User: The target is Stage II sporulation protein AA (anti-sigma F factor antagonist) from Streptomycetaceae.

Target sequence: MDLHEDGGLRIVRAEAELDWERSQAFAERIREAARADGARVVVDLSAAVFADSSTLHVLLEARRELADRGGRLVLAGPLGAGIRRLFDLTMTSGHFEFAADTAAARHALENGPPDHLAEREPRSPET

Starting nanobody, numbered sequentially: DVQLVESGGGLVQPGGSLRLSCAASESDISGDIMAWYRQGPGEQRELVAVILPDGGASYADSVKGRFTISRDNAKNMVYLLMSNLRPEDTAVYYCNRLLGEPWGQGTQVTVSS

Structure prediction before any mutation:
């Protein structure tokens, strides 16, 4: 039932605390949203206060899987200080596309790269 | 449990180059985010470079443009090519999964004239 005008835009909202178990449930929700070829997934991090390296792995894996299938991943803020610090401490923010909020993320996905060309590995940090 | 062994350190003159190797055994690291850290005398350990499973890399500002992290997933290896070395790069270098534990013995890099 996840029909969208542009081939399957899905929003996955993060919980406030993404510890080890919640990261697994989060990963499954993202995998479900990312299943279709050309899927466009927004992960809404605006409610998230805490996350650890397991969440980072989930997000990076999702990004790679989406890219392999011609899709895209956008991380929507606003980001809490703890979440921003996780990206800073791991130097990984450059591997993700960020948007100020879910509305901005949707707009970026409507005007972003076509899904058939999204197979190139990202080189720029933020997209 | 993964076993990670760092090697390739040594004494080198300023401006020189070294290639560090990180050999993993007991577990496949091809799906992991891998990183190099370093710890200078009396300093806290700091993240130097990160490499994603697919080869995407990030660097600390202090080494950007001089260091290159790479991986060979078929050999279960991670590398750090260090060029244009400076005395400030003197440290014990450690390889690990990003934010991982425990730490190996590391490999000493000493840049001195």
């Amino acid at each position: 039932m996840d029909l969208h005008e542009d081939g399957g835009l899905r929003i996955v909202r993060a919980e406030a605390e993404l510890d080890w178990e919640r990261s697994q449930a989060f990963a499954e929700r993202i995998r479900e949203a990312a299943r279709a070829d050309g899927a466009r997934v927004v992960v809404d991090l605006s409610a998230a206060v805490f996350a650890d390296s397991s969440t980072l792995h989930v997000l990076l894996e999702a990004r790679r899987e989406l890219a392999d299938r011609g899709g895209r991943l956008v991380l929507a803020g606003p980001l809490g200080a703890g979440i921003r610090r996780l990206f800073d401490l791991t130097m990984t923010s450059g591997h993700f596309e960020f948007a100020a909020d879910t509305a901005a993320a949707r707009h970026a996905l409507e005007n972003g790269p076509p899904d058939h060309l999204a197979e190139r590995e990202p080189r720029s940090p933020e997209t | 449990d993964v076993q990670l062994v760092e090697s390739g350190g040594g004494l080198v003159q300023p401006g020189g180059s070294l290639r560090l190797s990180c050999a993993a055994s007991e577990s496949d690291i091809s799906g992991d985010i891998m990183a190099w850290y370093r710890q200078g005398p009396g300093e806290q350990r700091e993240l130097v470079a990160v490499i994603l499973p697919d080869g995407g890399a990030s660097y600390a500002d202090s080494v950007k443009g001089r260091f290159t992290i790479s991986r060979d997933n078929a050999k279960n290896m991670v590398y750090l090519l260090m060029s244009n070395l400076r005395p400030e790069d003197t440290a014990v270098y450690y390889c690990n999964r990003l934010l991982g534990e425990p730490w190996g013995q590391g490999t000493q890099v000493t840049v001195s004239s």

Expert: Every structure and outcome here reflects a computed view of the interface, not a laboratory measurement.

User: Do Asp54 to Arg, Gly56 to Leu and Ser58 to Asn, all in the nanobody's CDR2, make a better or worse binder?

Expert: A much worse one, as predicted, with no reliable pose. Ser58 originally hydrogen-bonds to the target's Met91 backbone and His95, and Asn may not reproduce that geometry. Arg54 could also repel the target's Arg63, which Asp54 grazes. The causes cannot be separated, and the starting design remains the incumbent, the best so far.

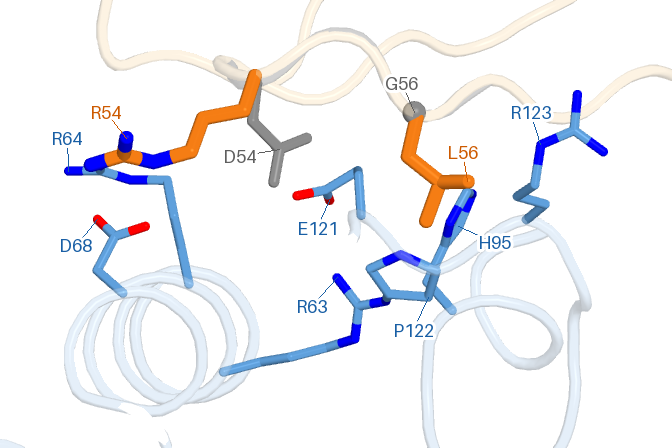
Asp54 to Arg and Gly56 to Leu overlaid on the incumbent's pose near target Arg63 and His95, with old side chains gray, new ones orange and target residues blue. The close-ups each come from a single predicted structure, whose polar contacts are dashed; a bond that most other predictions lack is treated as absent in the text.

User: Does Leu98 to Tyr, in CDR3, strengthen or weaken the grip?

Expert: It greatly weakens the predicted grip. Leu98 rests against the target's Thr90, whereas the Tyr variant finds no convincing placement. The larger, rigid ring probably fits poorly there.

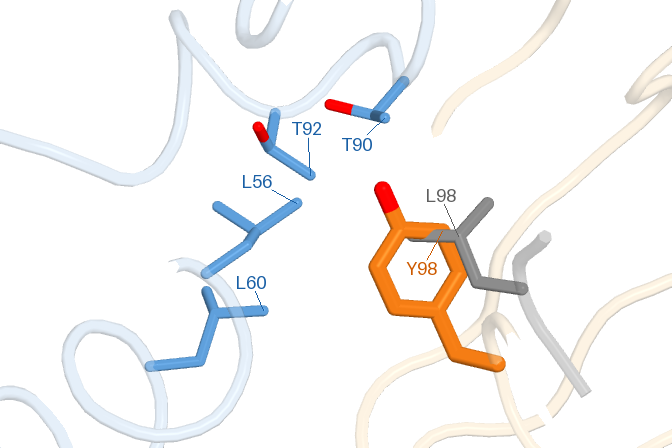
Leu98 to Tyr beside target Leu56, Leu60 and Thr90.

User: Do Asp54 to His, Leu98 to Ala and Leu99 to Ser improve binding?

Expert: No, predicted binding is far worse, and the pose becomes uncertain. Both leucines cover the target's Thr90, and Leu99 also meets its Ser53. Shrinking them plausibly removes needed nonpolar surface, though losing Asp54's charge may contribute.

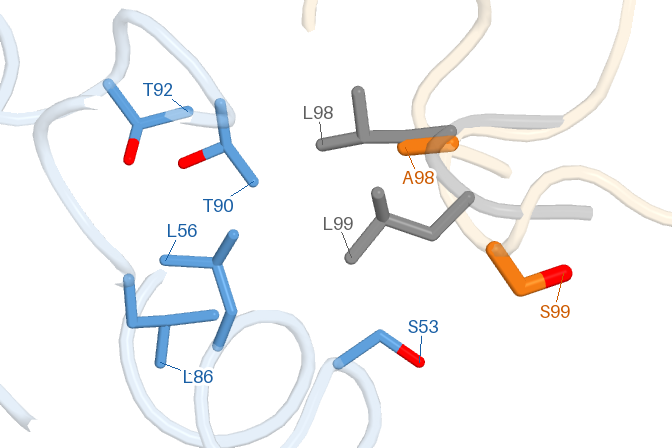
Leu98 to Ala and Leu99 to Ser overlaid on the incumbent's pose near target Ser53 and Thr90.

User: What do Leu52 to Tyr, Gly56 to Val and Leu98 to Ile do to the interaction?

Expert: They loosen it sharply in the prediction, leaving no dependable pose. Leu52 in CDR2 sits against the target's Leu60 and His95, and Gly56 brushes that histidine. Added bulk could crowd this area, but no single substitution can be blamed.

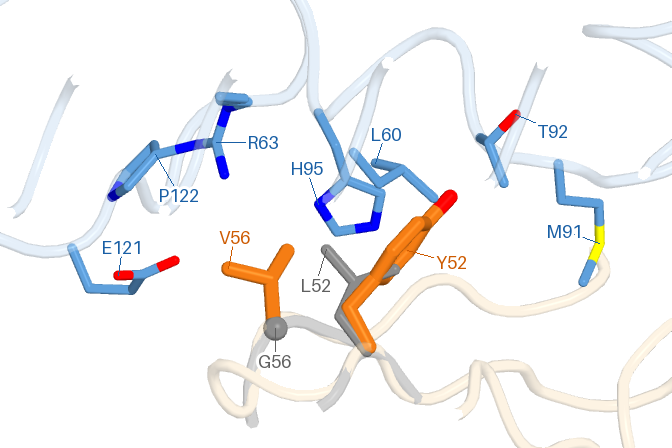
Leu52 to Tyr and Gly56 to Val overlaid on the incumbent's pose near target Leu60 and His95.

User: What's the verdict on Ala57 to Tyr, in CDR2?

Expert: Favorable: stronger predicted binding, making this the incumbent. Ala57 only skims the target's His95, while Tyr57 hydrogen-bonds to it through the nanobody's backbone. The ring may therefore help indirectly, by settling the loop into a suitable shape.

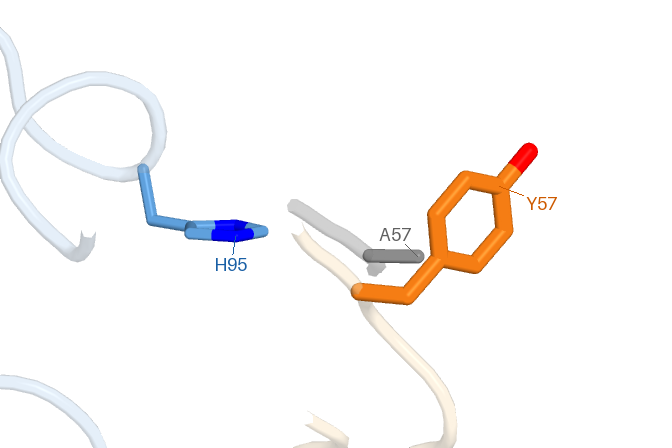
Ala57 to Tyr beside target His95.

User: Would skipping Val50 to Ile, in CDR2, mean missing a better binder?

Expert: Yes, it is predicted to bind better and joins Tyr57 in the incumbent. Val50 hardly reaches the target's Thr90 and Met91, but Ile50 nestles against Met91. Its extra carbon likely closes a small gap beside that nonpolar side chain.

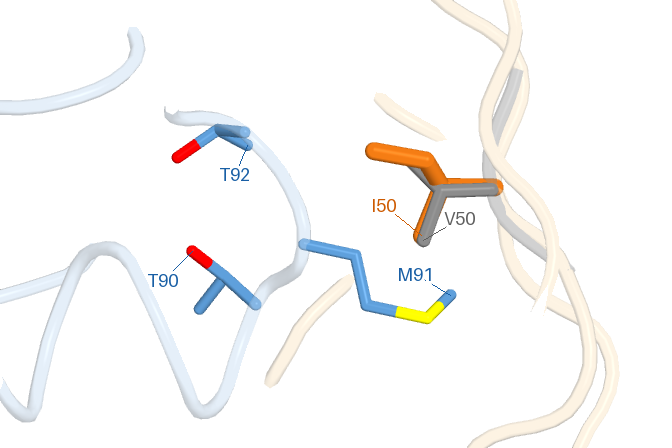
Val50 to Ile near target Thr90, Met91 and Thr92, with the old binder overlaid on the new pose.

User: Is the binder better or worse with Ile50 to Val, Leu52 to Tyr and Leu99 to Thr?

Expert: Far worse by prediction, with no trustworthy pose. This step undoes the improved fit against the target's Met91 and changes two interface leucines. Val50 supported a pose earlier, so the leucine substitutions are the likelier culprits.

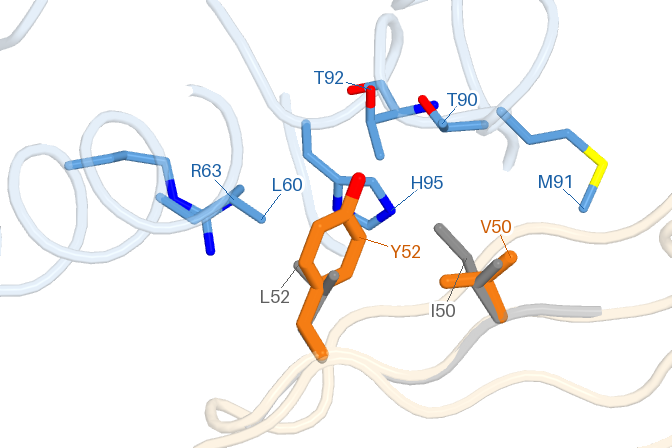
Leu52 to Tyr and Ile50 to Val overlaid on the incumbent's pose near target Leu60, Met91 and His95.

User: How does the grip respond to Asp28 to Thr, Ile33 to Leu and Tyr57 to Ala?

Expert: It weakens greatly in the model. In CDR1, Leu33 still meets the target's His57 and Leu60 but loses the backbone hydrogen bond that the incumbent's Ile33 makes to His57. Ala57 likewise loses the bond to target His95. Neither residue at position 28 makes steady contact, so the two lost bonds are the likeliest explanation.

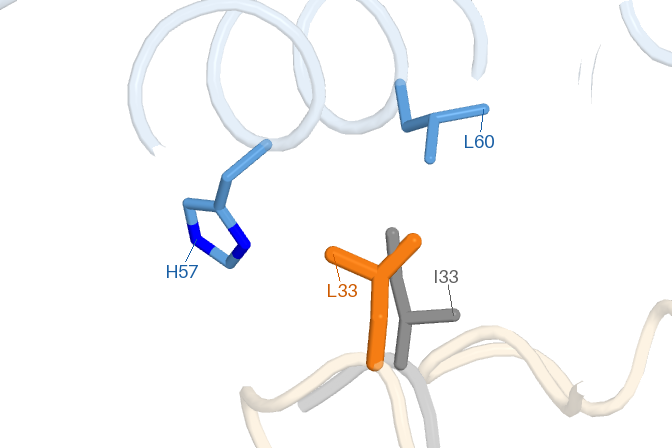
Ile33 to Leu beside target His57 and Leu60.

User: Does Leu98 to Tyr improve binding now that Ile50 and Tyr57 are present?

Expert: No, predicted binding again falls steeply. Leucine's contact with the target's Thr90 gives way to an unresolved pose. The same result on two backgrounds suggests a local misfit that the CDR2 gains cannot offset.

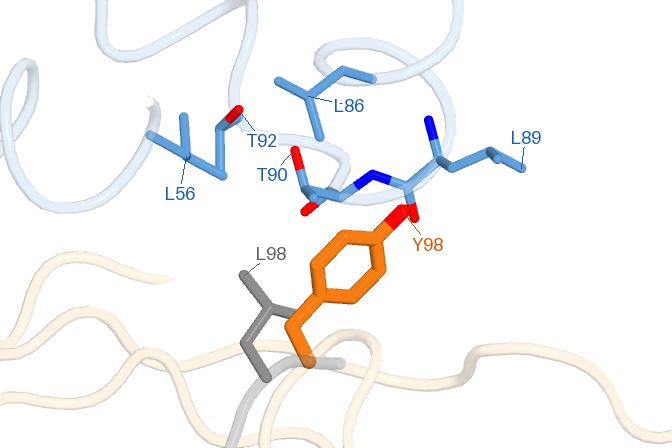
Leu98 to Tyr among target Leu56, Leu86, Leu89 and Thr90.

User: What does Leu52 to Gln do to the interaction?

Expert: It loosens the modelled interaction drastically, and no reliable pose remains. This step isolates position 52. Gln is close to Leu in size but polar, so its amide probably makes a poor substitute for hydrocarbon against the target's Leu60 and His95.

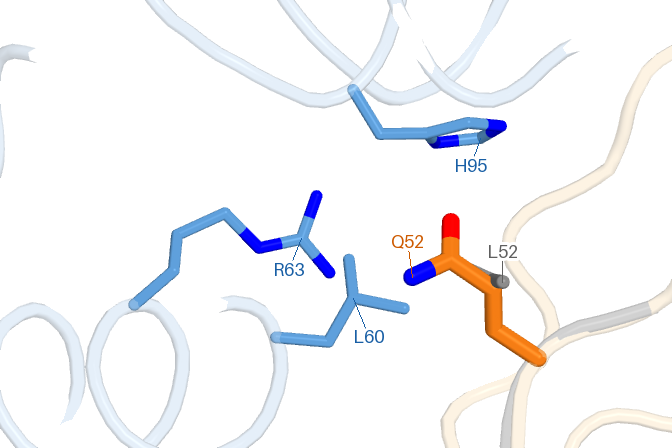
Leu52 to Gln overlaid on the incumbent's pose near target Leu60, Arg63 and His95.

User: What's the verdict on Tyr57 to Gln, Ser58 to Ile and Leu98 to Asn?

Expert: Unfavorable: much weaker predicted binding, without a settled pose. Ile lacks the hydroxyl that suits Ser58 to bonding with the target's Met91 backbone and His95. Gln57 gives up the helpful ring, and Asn98 replaces nonpolar contact with target Thr90. Any of these could matter.

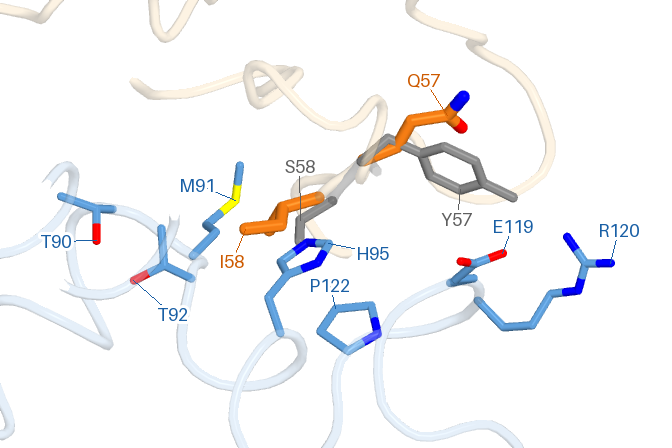
Ser58 to Ile and Tyr57 to Gln overlaid on the incumbent's pose near target Met91 and His95.

User: Would passing over Tyr59 to Ile, Leu98 to Phe and Leu99 to Gln forfeit a better binder?

Expert: No, predicted binding declines severely and the placement becomes doubtful. Tyr59 in CDR2 only grazes the target's Met91, so suspicion falls on the pair covering its Thr90. Phe98 may misfit as Tyr seems to, while Gln99 adds polarity.

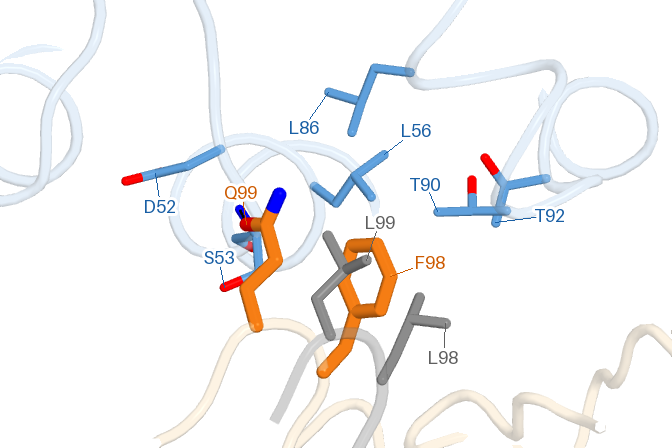
Leu98 to Phe and Leu99 to Gln near target Ser53, Leu56 and Thr90.

User: Do Ile33 to Leu, Leu52 to Phe and Tyr57 to Ile make a better or worse binder?

Expert: A far worse one, the prediction says, with no credible pose. Both residues touching the target's Leu60 change, as does one bonded to its His95. Phe52 is nonpolar, hinting that shape matters too, but the accompanying substitutions prevent a firm conclusion.

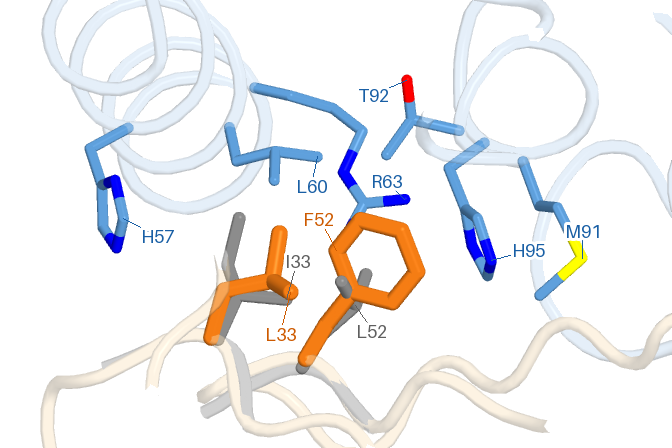
Leu52 to Phe and Ile33 to Leu overlaid on the incumbent's pose near target His57, Leu60 and His95.

User: Do Asp32 to Arg, Tyr59 to Leu and Leu98 to Ile strengthen or weaken the grip?

Expert: They strengthen the predicted grip, and all three enter the incumbent. Their own contacts explain little: Arg32 in CDR1 and Leu59 merely brush the target's His57 and Met91, like their predecessors, and Ile98 still meets its Thr90. However, the pose shifts and the nanobody's Ile33 gains contact with target Leu56, which may account for the improvement. No substitution earns individual credit, but Ile98 is evidently tolerated here, despite appearing in an earlier losing combination.

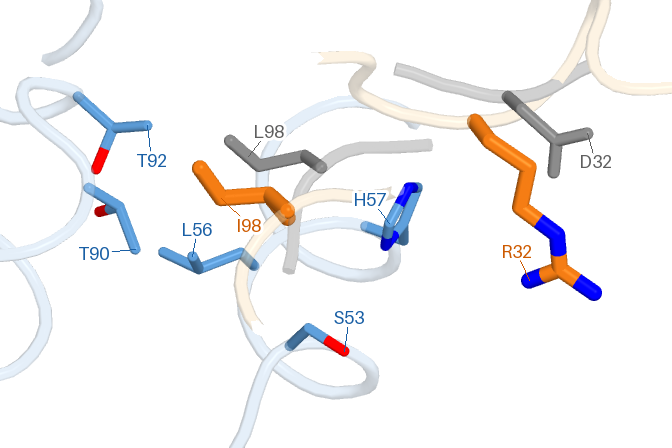
Leu98 to Ile and Asp32 to Arg near target Leu56, His57 and Thr90.

User: Does Tyr57 to Trp improve binding?

Expert: No, it is predicted to be roughly neutral, so Tyr57 stays. Trp retains the backbone hydrogen bond to the target's His95, consistent with either aromatic residue supporting the loop.

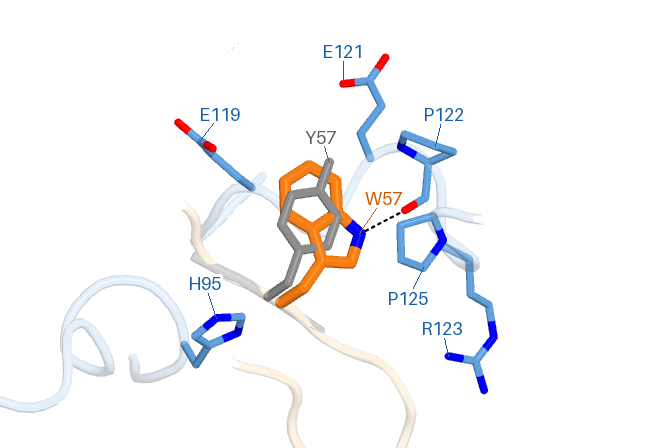
Tyr57 to Trp near target His95, Glu119 and Pro122.

User: What do Ile50 to Val, Leu52 to Trp and Ile98 to Leu do to the interaction?

Expert: They loosen it greatly in the prediction, leaving the pose undetermined. Val shortens a side chain that now touches the target's Met91 and Thr92. Still, Val50 and Leu98 both supported the starting pose, so bulky Trp52 against target Leu60 and His95 is the leading suspect.

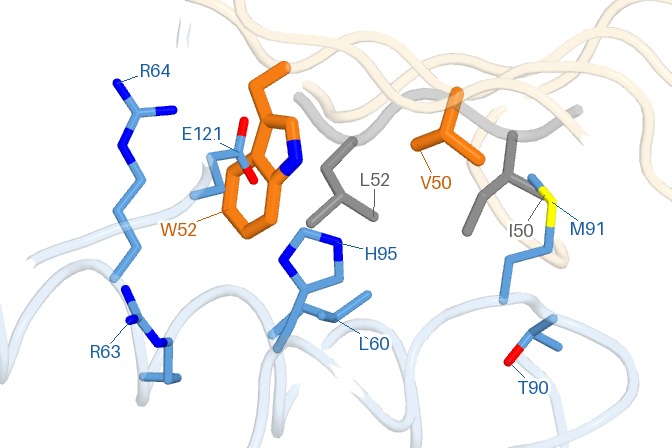
Leu52 to Trp and Ile50 to Val near target Leu60, Met91 and His95.

User: Which design is best overall?

Expert: The incumbent carrying Asp32 to Arg, Val50 to Ile, Ala57 to Tyr, Tyr59 to Leu and Leu98 to Ile. It is predicted to bind far better than the start, with a confidently modelled interface.

Final sequence: DVQLVESGGGLVQPGGSLRLSCAASESDISGRIMAWYRQGPGEQRELVAIILPDGGYSLADSVKGRFTISRDNAKNMVYLLMSNLRPEDTAVYYCNRILGEPWGQGTQVTVSS

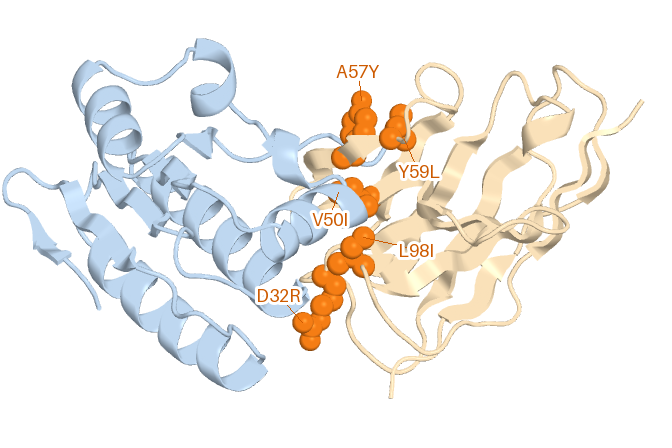
The whole final complex, with the target pale blue, the nanobody pale orange and side chains differing from the start as orange spheres.

User: What does this target want from a binder?

Expert: The predictions favor closely fitted aliphatic side chains. The nanobody's Ile33 covers the target's helical Leu56, His57 and Leu60, with a backbone bond to His57, and its Leu52 meets target Leu60 and His95. Framework Leu47, Ile50, Ile98 and Leu99 surround the target's Thr90 to Thr92 stretch.

They also favor an aromatic residue at nanobody position 57, whose backbone bonds to target His95, and a small hydroxyl at 58 for that histidine and the target's Met91 backbone. Asp54 forms a salt bridge with target Arg63 in the final model. Ser58, Asp54 and Leu99 change only in combinations, so their individual importance is less certain.

The clearest things to avoid in the nanobody are Gln at 52 and Tyr at 98. Combined substitutions also argue against rings at 52 and small or polar residues at 98 and 99.